# Substitutions in a nanobody against a MarR family regulator

The surface covered by the nanobody spans helices, loops and a short strand of its target, a MarR family winged helix-turn-helix transcriptional regulator from an uncultured Oscillibacter species. Leucines and valines lie there among polar and acidic side chains.

Target sequence: MQDNPQAIGRITRCFAQFAVLHRTYLEFCRKALSDDGLSRTEIGLLLALTENCNAANDLCRALPLSKGMVSQALAALQKKELLVIDRSPEDRRVHPISLTPRGEAVVQRLERAASAFLARMMQGVEESEMARAEDTMKKIQQNMEQIKGTL

Starting nanobody (VHH, 123 residues): QVQLQESGGGLVQAGDSLRLSCAASGRTSSINTMGWFRQAPGKEREFVAASGFDEYYADSVKGRFTISRNNAKNTVYLQMNSLKPEDTAVYYCVASSRLFAVLLRRPENVDYWGQGTQVTVSS

Predicted complex (target, then binder):
């Protein structure tokens, strides 16, 4: 156990690096799907939907986007018939979002783009290094959830 | 070239828990996503859950079922809690080269199917 200033500085630099990586990943996917005419925000939203983030509030928590930006992207994707919002009256606080068959076809193309980018990006990174990084990120995410509970 | 072997099915009472296992053998390096479908009597096969880049659940089981993996053993597990008579079905292990678990919602994206294990939930 340690109060380690070098560790604090290291994680701060990692946050900046992850932000750049995430933005680059979304832009790569957007360019790979240029014929679909999707914005970077819409790409990010579709990727979040592959992870059981299926209501607007969940998307706001999972993405660095305002509620207005999420709402705008949802409306655009629904107009393109890539998703539907369940308007069931049984729970008006939550309107579940699901992919249509057209949306699943787009996600399939996203899968190819994601795979290609990640394969190139992960060159020279050993599996054991990724496993340790994953364990570390899980611990940090758990601490983040505690902090969010106090904000 | 991939064989899937399910285990852990059986007869339980409503409200009980059950854990299914599925081990993959053969050319397992081509497998990226594993998961479960089920088929109730007189109904079509339906997606239950899958684990790939992330986990994805059918709405009917979300919150009650948990999917997990032991990648070293090429094994997927389905922890089924708060079982209902409606969960009665043959449960099929599935595997795919797809990376996104949501894509396994369509049977056409499944590369390999297990033989199935019966789960019966009595009221």
């Amino acid at each position: 156990m340690q109060d380690n200033p070098q560790a604090i500085g290291r994680i701060t630099r990692c946050f900046a690096q992850f932000a750049v990586l995430h933005r680059t990943y979304l832009e790569f996917c957007r360019k790979a799907l240029s014929d679909d005419g999707l914005s970077r925000t819409e790409i990010g939203l579709l990727l979040a939907l592959t992870e059981n983030c299926n209501a607007a509030n969940d998307l706001c928590r999972a993405l660095p986007l305002s509620k207005g930006m999420v709402s705008q992207a949802l409306a655009a994707l629904q107009k393109k018939e890539l998703l539907v919002i369940d308007r069931s009256p049984e729970d008006r606080r939550v309107h579940p979002i699901s992919l249509t068959p057209r949306g699943e076809a787009v996600v399939q193309r996203l899968e190819r783009a994601a795979s290609a980018f990640l394969a190139r990006m992960m060159q020279g990174v050993e599996e054991s290094e990724m496993a340790r990084a994953e364990d570390t990120m899980k611990k940090i995410q758990q601490n983040m959830e505690q902090i969010k509970g106090t904000l | 070239q991939v064989q899937l072997q399910e285990s852990g099915g059986g007869l339980v009472q409503a409200g009980d828990s059950l854990r299914l296992s599925c081990a993959a053998s053969g050319r397992t390096s081509s497998i990226n996503t594993m998961g479960w479908f089920r088929q109730a009597p007189g109904k079509e096969r339906e997606f239950v859950a899958a684990s790939g880049f992330d986990e994805y659940y059918a709405d009917s089981v979300k919150g009650r079922f948990t999917i997990s993996r032991n990648n070293a053993k090429n094994t997927v597990y389905l922890q089924m809690n708060s079982l209902k008579p409606e969960d009665t079905a043959v449960y099929y292990c599935v595997a795919s080269s797809r990376l996104f678990a949501v894509l396994l919602r369509r049977p056409e994206n499944v590369d390999y199917w297990g033989q199935g294990t019966q789960v019966t939930v009595s009221s």

All structures are predicted, and binding outcomes are computed from their interfaces, not measured. Numbering is sequential along each chain, not an antibody scheme. Each step modifies the parent sequence, meaning the best design so far. The starting nanobody cannot be placed on the target with confidence.

## Step 1: Glu55Arg

This substitution reverses a charge in CDR2, where Glu55 has no assignable partner. The mutation is predicted to leave affinity about the same. Arg55 only grazes target Asn52, probably too little to anchor the loop, and the parent sequence stays.

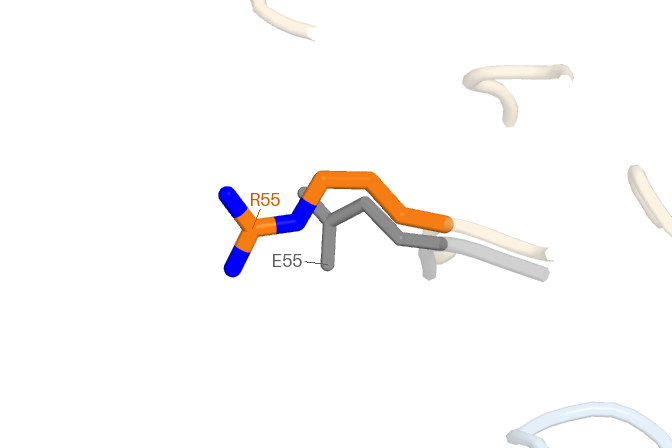
Glu55Arg, with the old side chain gray and the new one orange; target residues, blue in close-ups, are too distant to be drawn. Each close-up shows one of several predicted models, with close polar atoms joined by dashes; the text follows the consensus of the predictions, so the two can differ.

## Step 2: Phe100His/Arg106Asn

Two CDR3 residues change, neither with defined contacts. The modelled variant may well bind less tightly than the parent sequence and is dropped. Its placement is also uncertain, so contacts cannot explain the cost of giving up a hydrophobic ring and a positive charge.

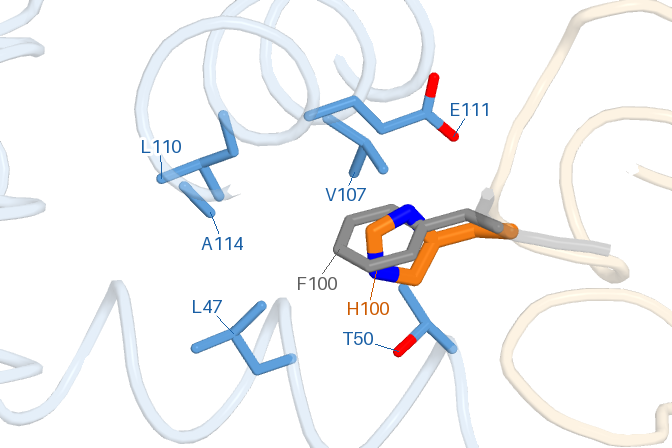
Phe100His with target Leu47, Thr50, Val107, Leu110, Glu111 and Ala114.

## Step 3: Phe53His/Asp59Glu

In CDR2, still without known partners, a ring becomes more polar and an acidic side chain lengthens. The predicted effect on binding is unfavorable, and the pair is discarded. No reliable binding geometry emerges to show which substitution is responsible.

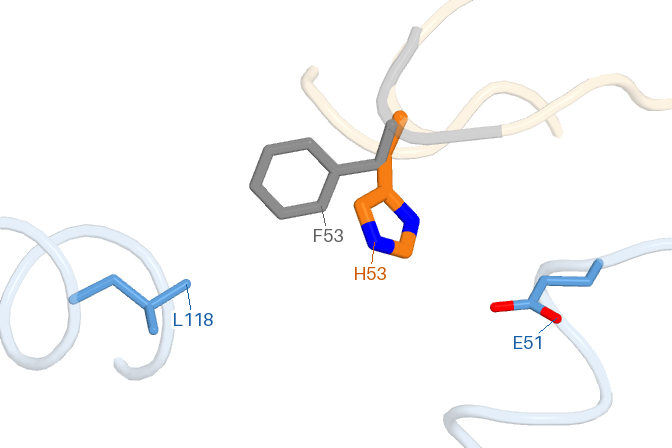
Phe53His with target Glu51 and Leu118.

## Step 4: Val102Ile

Val102 in CDR3, with no established contacts, grows by one carbon. The variant shows essentially unchanged predicted binding. Ile102 rests against target Thr50 and Leu99, plausible neighbors for an aliphatic side chain, but it brings no clear benefit and valine stays.

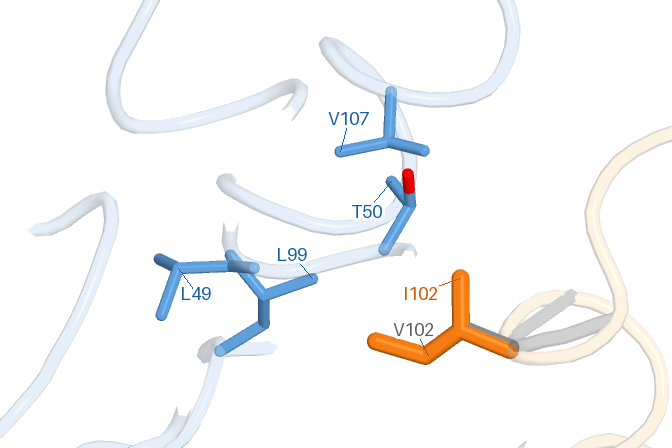
Val102Ile with target Leu49, Thr50, Leu99 and Val107.

## Step 5: Arg98Tyr/Leu103Asn

CDR3 trades a positive charge for a ring and a leucine for a small amide, at positions whose partners are unresolved. The double mutation is predicted to compromise affinity and is not kept. The variant has no dependable placement either, leaving the cause open.

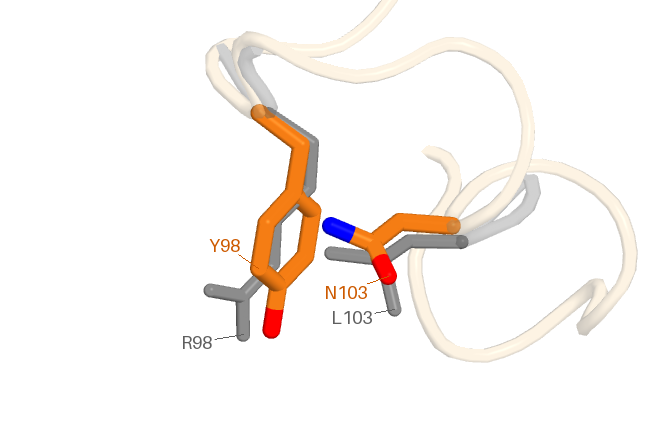
Arg98Tyr/Leu103Asn, with the old binder laid onto the new pose and no target residue near enough to draw.

## Step 6: Phe53Trp/Asp59Tyr

In CDR2, one ring is enlarged and an acid becomes aromatic; neither old residue has defined contacts. The modelled variant may well bind far more tightly than the parent sequence, and it becomes the new parent.

The nanobody now takes a definite position. Trp53 lies against target helix residues Ala114, Ser115 and Leu118, while Tyr59 meets target Pro96. A broad indole can cover small helix side chains and reach a leucine, and aromatic rings often pair well with proline. Both may help anchor CDR2, but their contributions cannot be separated.

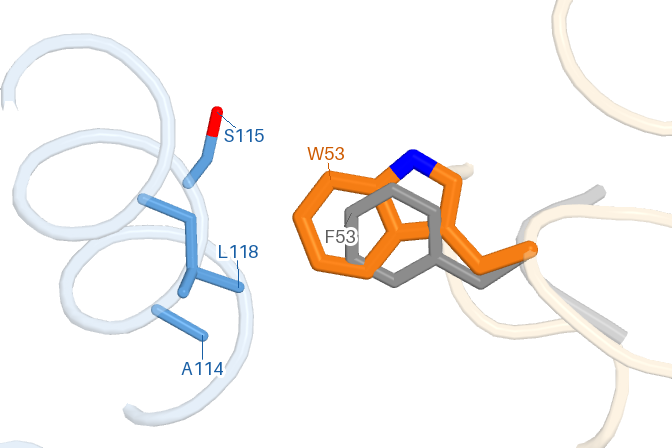
Phe53Trp with target Ala114, Ser115 and Leu118.

## Step 7: Glu55Leu/Tyr56Gly

In CDR2, Glu55 brushes target Glu51 and Asn52, and Tyr56 lies against target Asn52 and Asn54. The computed effect of replacing both is strongly unfavorable for binding, so the parent stands.

Leu55 only skims target Thr50, as Gly56 does target Thr50 and Glu51. Binder Tyr59 also leaves target Pro96, and framework Lys62 loses its hydrogen bond to target Asn54. Exchanging a ring for flexible glycine may unsettle this whole stretch, though the leucine could contribute.

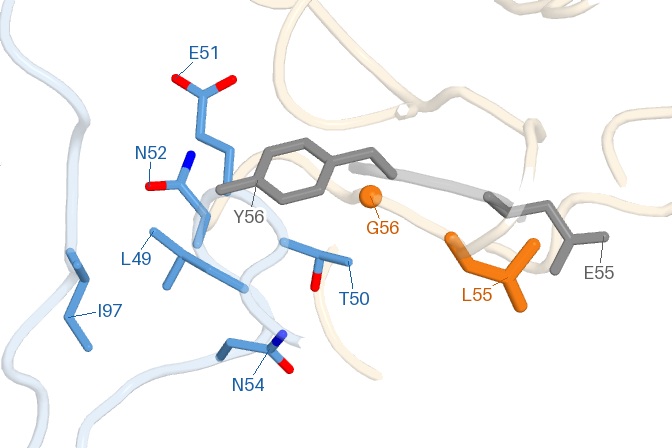
Glu55Leu/Tyr56Gly with target Leu49, Thr50, Glu51, Asn52, Asn54 and Ile97.

## Step 8: Val102Leu

Leucine replaces CDR3 Val102, which now sits against target Thr50 and Leu99. The variant shows about the same predicted binding and is not adopted. Leu102 keeps both partners and reaches target Leu49, but binder Phe100 loses contact with target Leu47. The gain and loss may cancel.

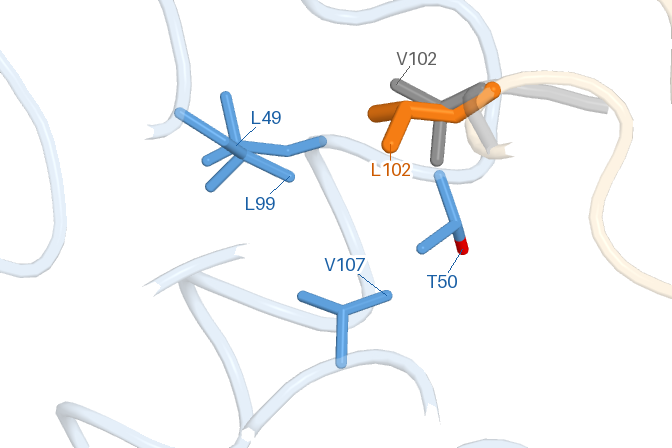
Val102Leu with target Leu49, Thr50, Leu99 and Val107.

## Step 9: Tyr59Leu

The CDR2 ring resting on target Pro96 gives way to an aliphatic side chain. The mutation is expected to make little difference to affinity. Leu59 still contacts target Pro96 and adds target Asn54, suggesting that nonpolar bulk serves here without an aromatic ring. Tyrosine remains in the parent.

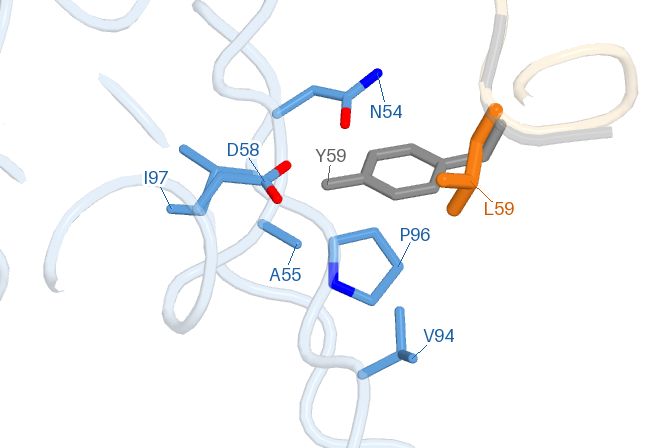
Tyr59Leu with target Asn54, Ala55, Asp58, Val94, Pro96 and Ile97.

## Step 10: Asp54Asn/Tyr57His

In CDR2, Asp54 lies against target Glu51, while Tyr57 contacts target Asn52 and makes a backbone hydrogen bond with target Asn54. By prediction, the variant may well bind more tightly than the parent sequence, and both substitutions are carried forward.

Binder Asn54 stays against target Glu51, presumably without the repulsion between two acids. His57 keeps the backbone bond with target Asn54 and adds hydrogen bonding to target Asn52, partly through backbone. Charge relief, a better polar fit to this loop, or both could account for the gain.

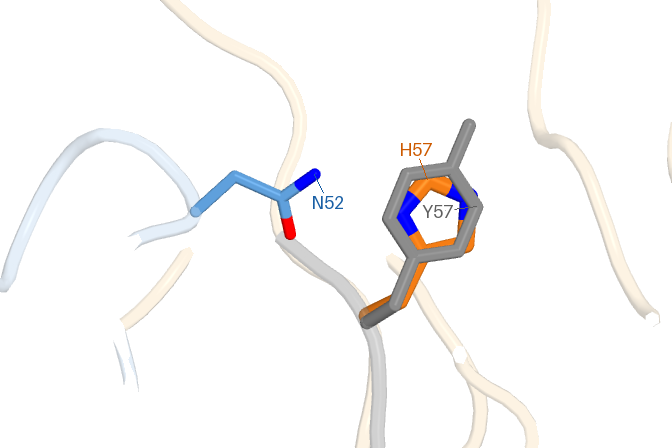
Tyr57His with target Asn52.

## Step 11: Leu99Asn

Binder Leu99 in CDR3 touches target Glu111 and forms a backbone hydrogen bond with it. The predicted effect of asparagine on binding is roughly neutral, and leucine is retained. Asn99 preserves both interactions and adds a hydrogen bond to target Ser115, which may only repay the cost of taking the amide out of water.

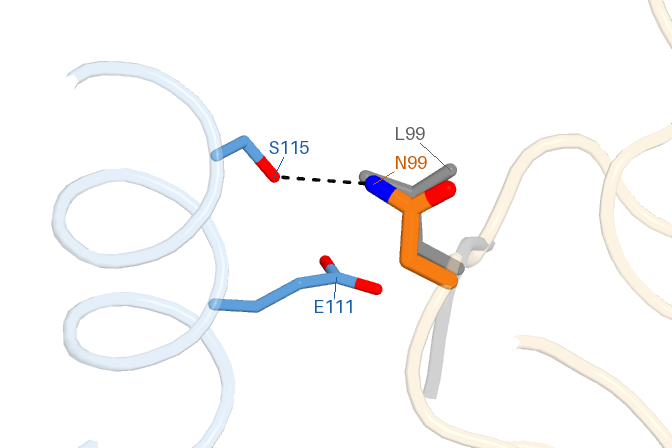
Binder Leu99Asn with target Glu111 and Ser115.

## Step 12: Val102Tyr/Arg106Tyr

Two tyrosines enter CDR3, where Val102 currently touches target Thr50 and Arg106 lies against target Glu104 in a salt bridge. The variant shows reduced predicted binding and is set aside.

Tyr102 contacts target Thr50 and Leu99, and Tyr106 stays against target Glu104 with a hydrogen bond. Binder Tyr56 even gains contact with target Thr50 and a hydrogen bond to target Asn54. These additions do not explain the decline, which might reflect crowding at binder position 102 or an uncompensated loss of the salt bridge.

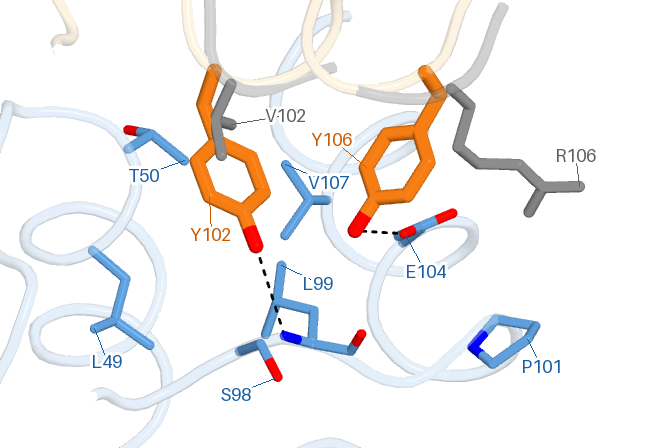
Val102Tyr/Arg106Tyr with target residues including Thr50, Leu99 and Glu104.

## Step 13: Arg106Trp

CDR3 Arg106, the salt-bridge partner of target Glu104, now changes alone. The mutation is predicted to boost affinity and joins the parent sequence.

Trp106 lies across target Leu99 and Glu104. Binder Asn109 gains a hydrogen bond to that glutamate, while binder Arg105 also loses its salt bridge to it. Covering the target leucine with a large ring, helped by the new hydrogen bond, seems to outweigh the lost charge pairs. Tyrosine at this position did not make that leucine contact.

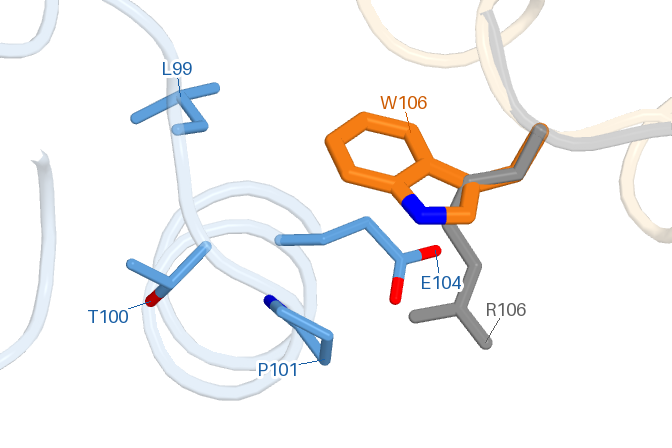
Arg106Trp with target Leu99, Thr100, Pro101 and Glu104.

## Step 14: Glu55Lys

CDR2 Glu55 is hydrogen-bonded to target Asn52, backbone to backbone. Taken alone, Glu55Lys gives a modelled variant that may well bind as tightly as the parent sequence, which stays in place. Lys55 keeps the same bond, and binder Arg98 now lies near the like-charged target Arg112. A contact made through the main chain probably explains why charge reversal matters so little.

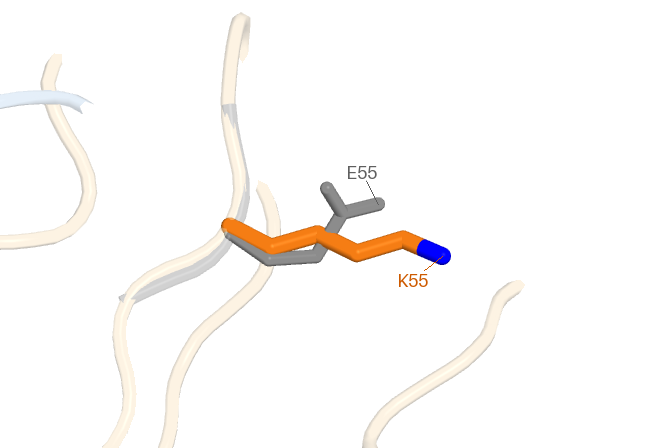
Glu55Lys, with no target residue close enough to draw.

## Step 15: Tyr56Arg/Arg98Tyr

CDR2 Tyr56 rests on target Asn52, and CDR3 Arg98 contacts target Gln108 while forming a salt bridge with target Glu111. The predicted effect of the pair on binding is strongly unfavorable, and it is rejected. The nanobody can no longer be placed reliably. Disturbing both loops at once may be the cause, but neither substitution is tested alone.

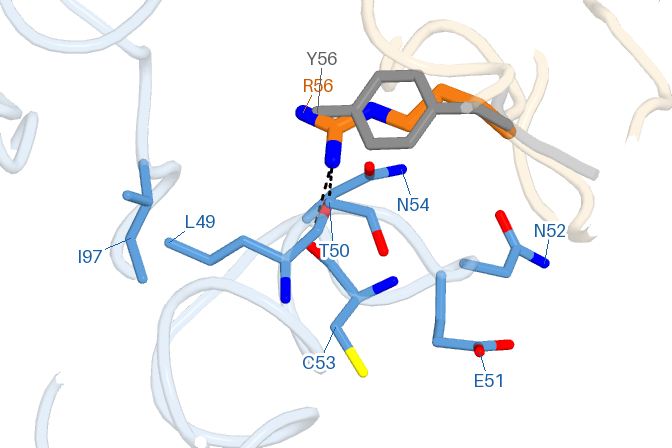
Tyr56Arg with target residues including Thr50, Glu51, Asn52 and Asn54.

## Step 16: Arg98Asn/Leu99Lys

These CDR3 neighbors both engage target Glu111, Arg98 by a salt bridge and Leu99 by packing and a backbone hydrogen bond. Arg98 also touches target Gln108. The variant shows greatly reduced predicted binding and is discarded.

Asn98 finds no consistent partner, Lys99 merely grazes target Val125, and binder Tyr56 leaves target Asn52. Losing the arginine is a plausible cause, since every variant that replaces it fares worse. Each carries a second substitution, however, and lysine may do harm of its own.

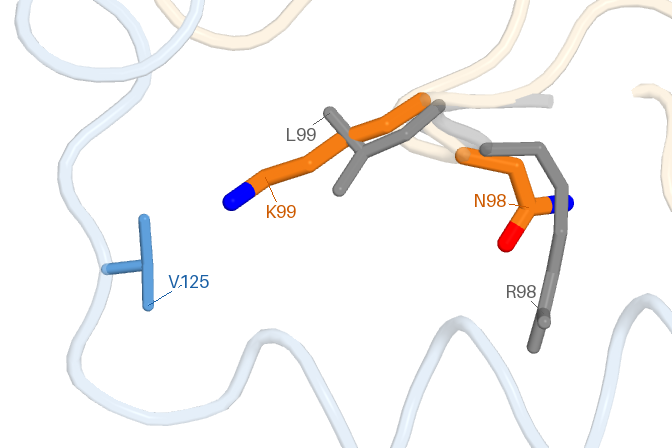
Arg98Asn/Leu99Lys with target Val125, the old binder laid onto the new pose.

## Step 17: Asn54His/Leu103Gln

Binder Asn54 in CDR2 touches target Glu51, and CDR3 Leu103 nestles among target Glu104, Val107, Gln108 and Glu111. The double mutation is predicted to compromise affinity severely, and the parent is kept. No trustworthy placement remains. Glutamine probably suits the valine and the nonpolar stems of its helix neighbors less well than leucine does, although the larger histidine could also interfere.

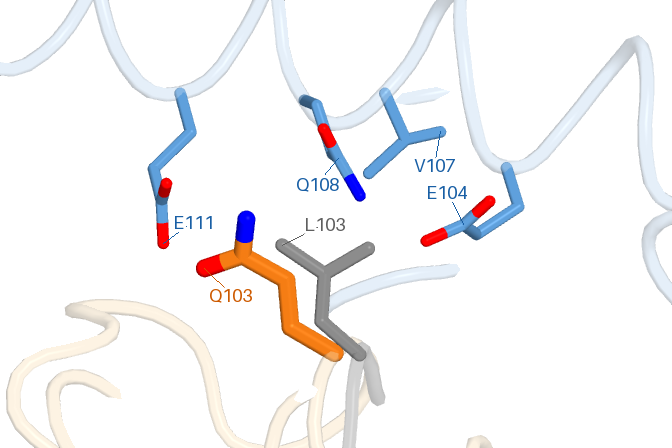
Leu103Gln with target Glu104, Val107, Gln108 and Glu111, the variant laid onto the earlier design's pose.

## The resulting design

The best design overall comes from step 13 and carries Phe53Trp/Asp54Asn/Tyr57His/Asp59Tyr/Arg106Trp. It is predicted to bind far better than the start, with a confidently modelled interface.

Final sequence: QVQLQESGGGLVQAGDSLRLSCAASGRTSSINTMGWFRQAPGKEREFVAASGWNEYHAYSVKGRFTISRNNAKNTVYLQMNSLKPEDTAVYYCVASSRLFAVLLRWPENVDYWGQGTQVTVSS

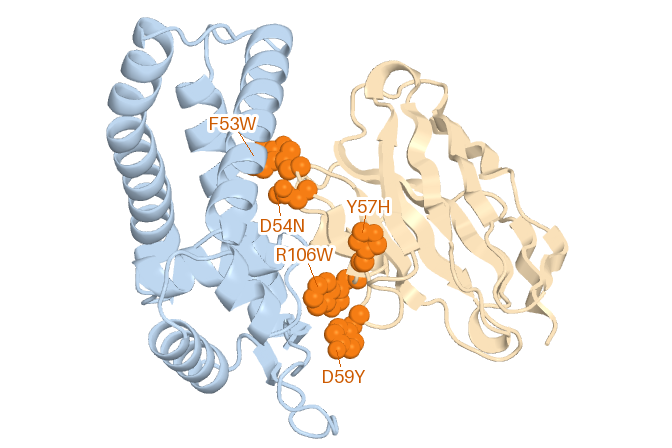
The final complex, with the target pale blue, the binder pale orange and side chains that differ from the start as orange spheres.

## What this target wants from a binder

In CDR2, the predictions favor bulky side chains flanking a polar stretch: Trp53 against target Ala114, Ser115 and Leu118, and tyrosine or leucine at 59 against target Pro96. Between them, neutral Asn54 and hydrogen-bonding His57 are favored as a pair along the target loop from Glu51 to Asn54. Binder Tyr56 and Lys62 also meet this loop, and the lysine forms a salt bridge with target Asp58.

In CDR3, the favored design has a hydrophobic cluster. Phe100 contacts target Leu47, Thr50, Val107, Leu110 and Glu111, Leu103 lies along the helix around target Val107, and Trp106 covers target Leu99 and Glu104. Valine or a similar aliphatic residue suffices at 102. Around this cluster, Arg98 pairs with target Glu111, and Asn109 hydrogen-bonds to target Glu104 and Gln108.

Binder positions 55 and 99, which make backbone hydrogen bonds, tolerate the single substitutions tried. The predictions disfavor variants that remove binder Tyr56 or Arg98, put polar residues at 100 or 103, or place tyrosine at both 102 and 106. All of these cautions rest on paired substitutions, so the part played by each position remains an inference.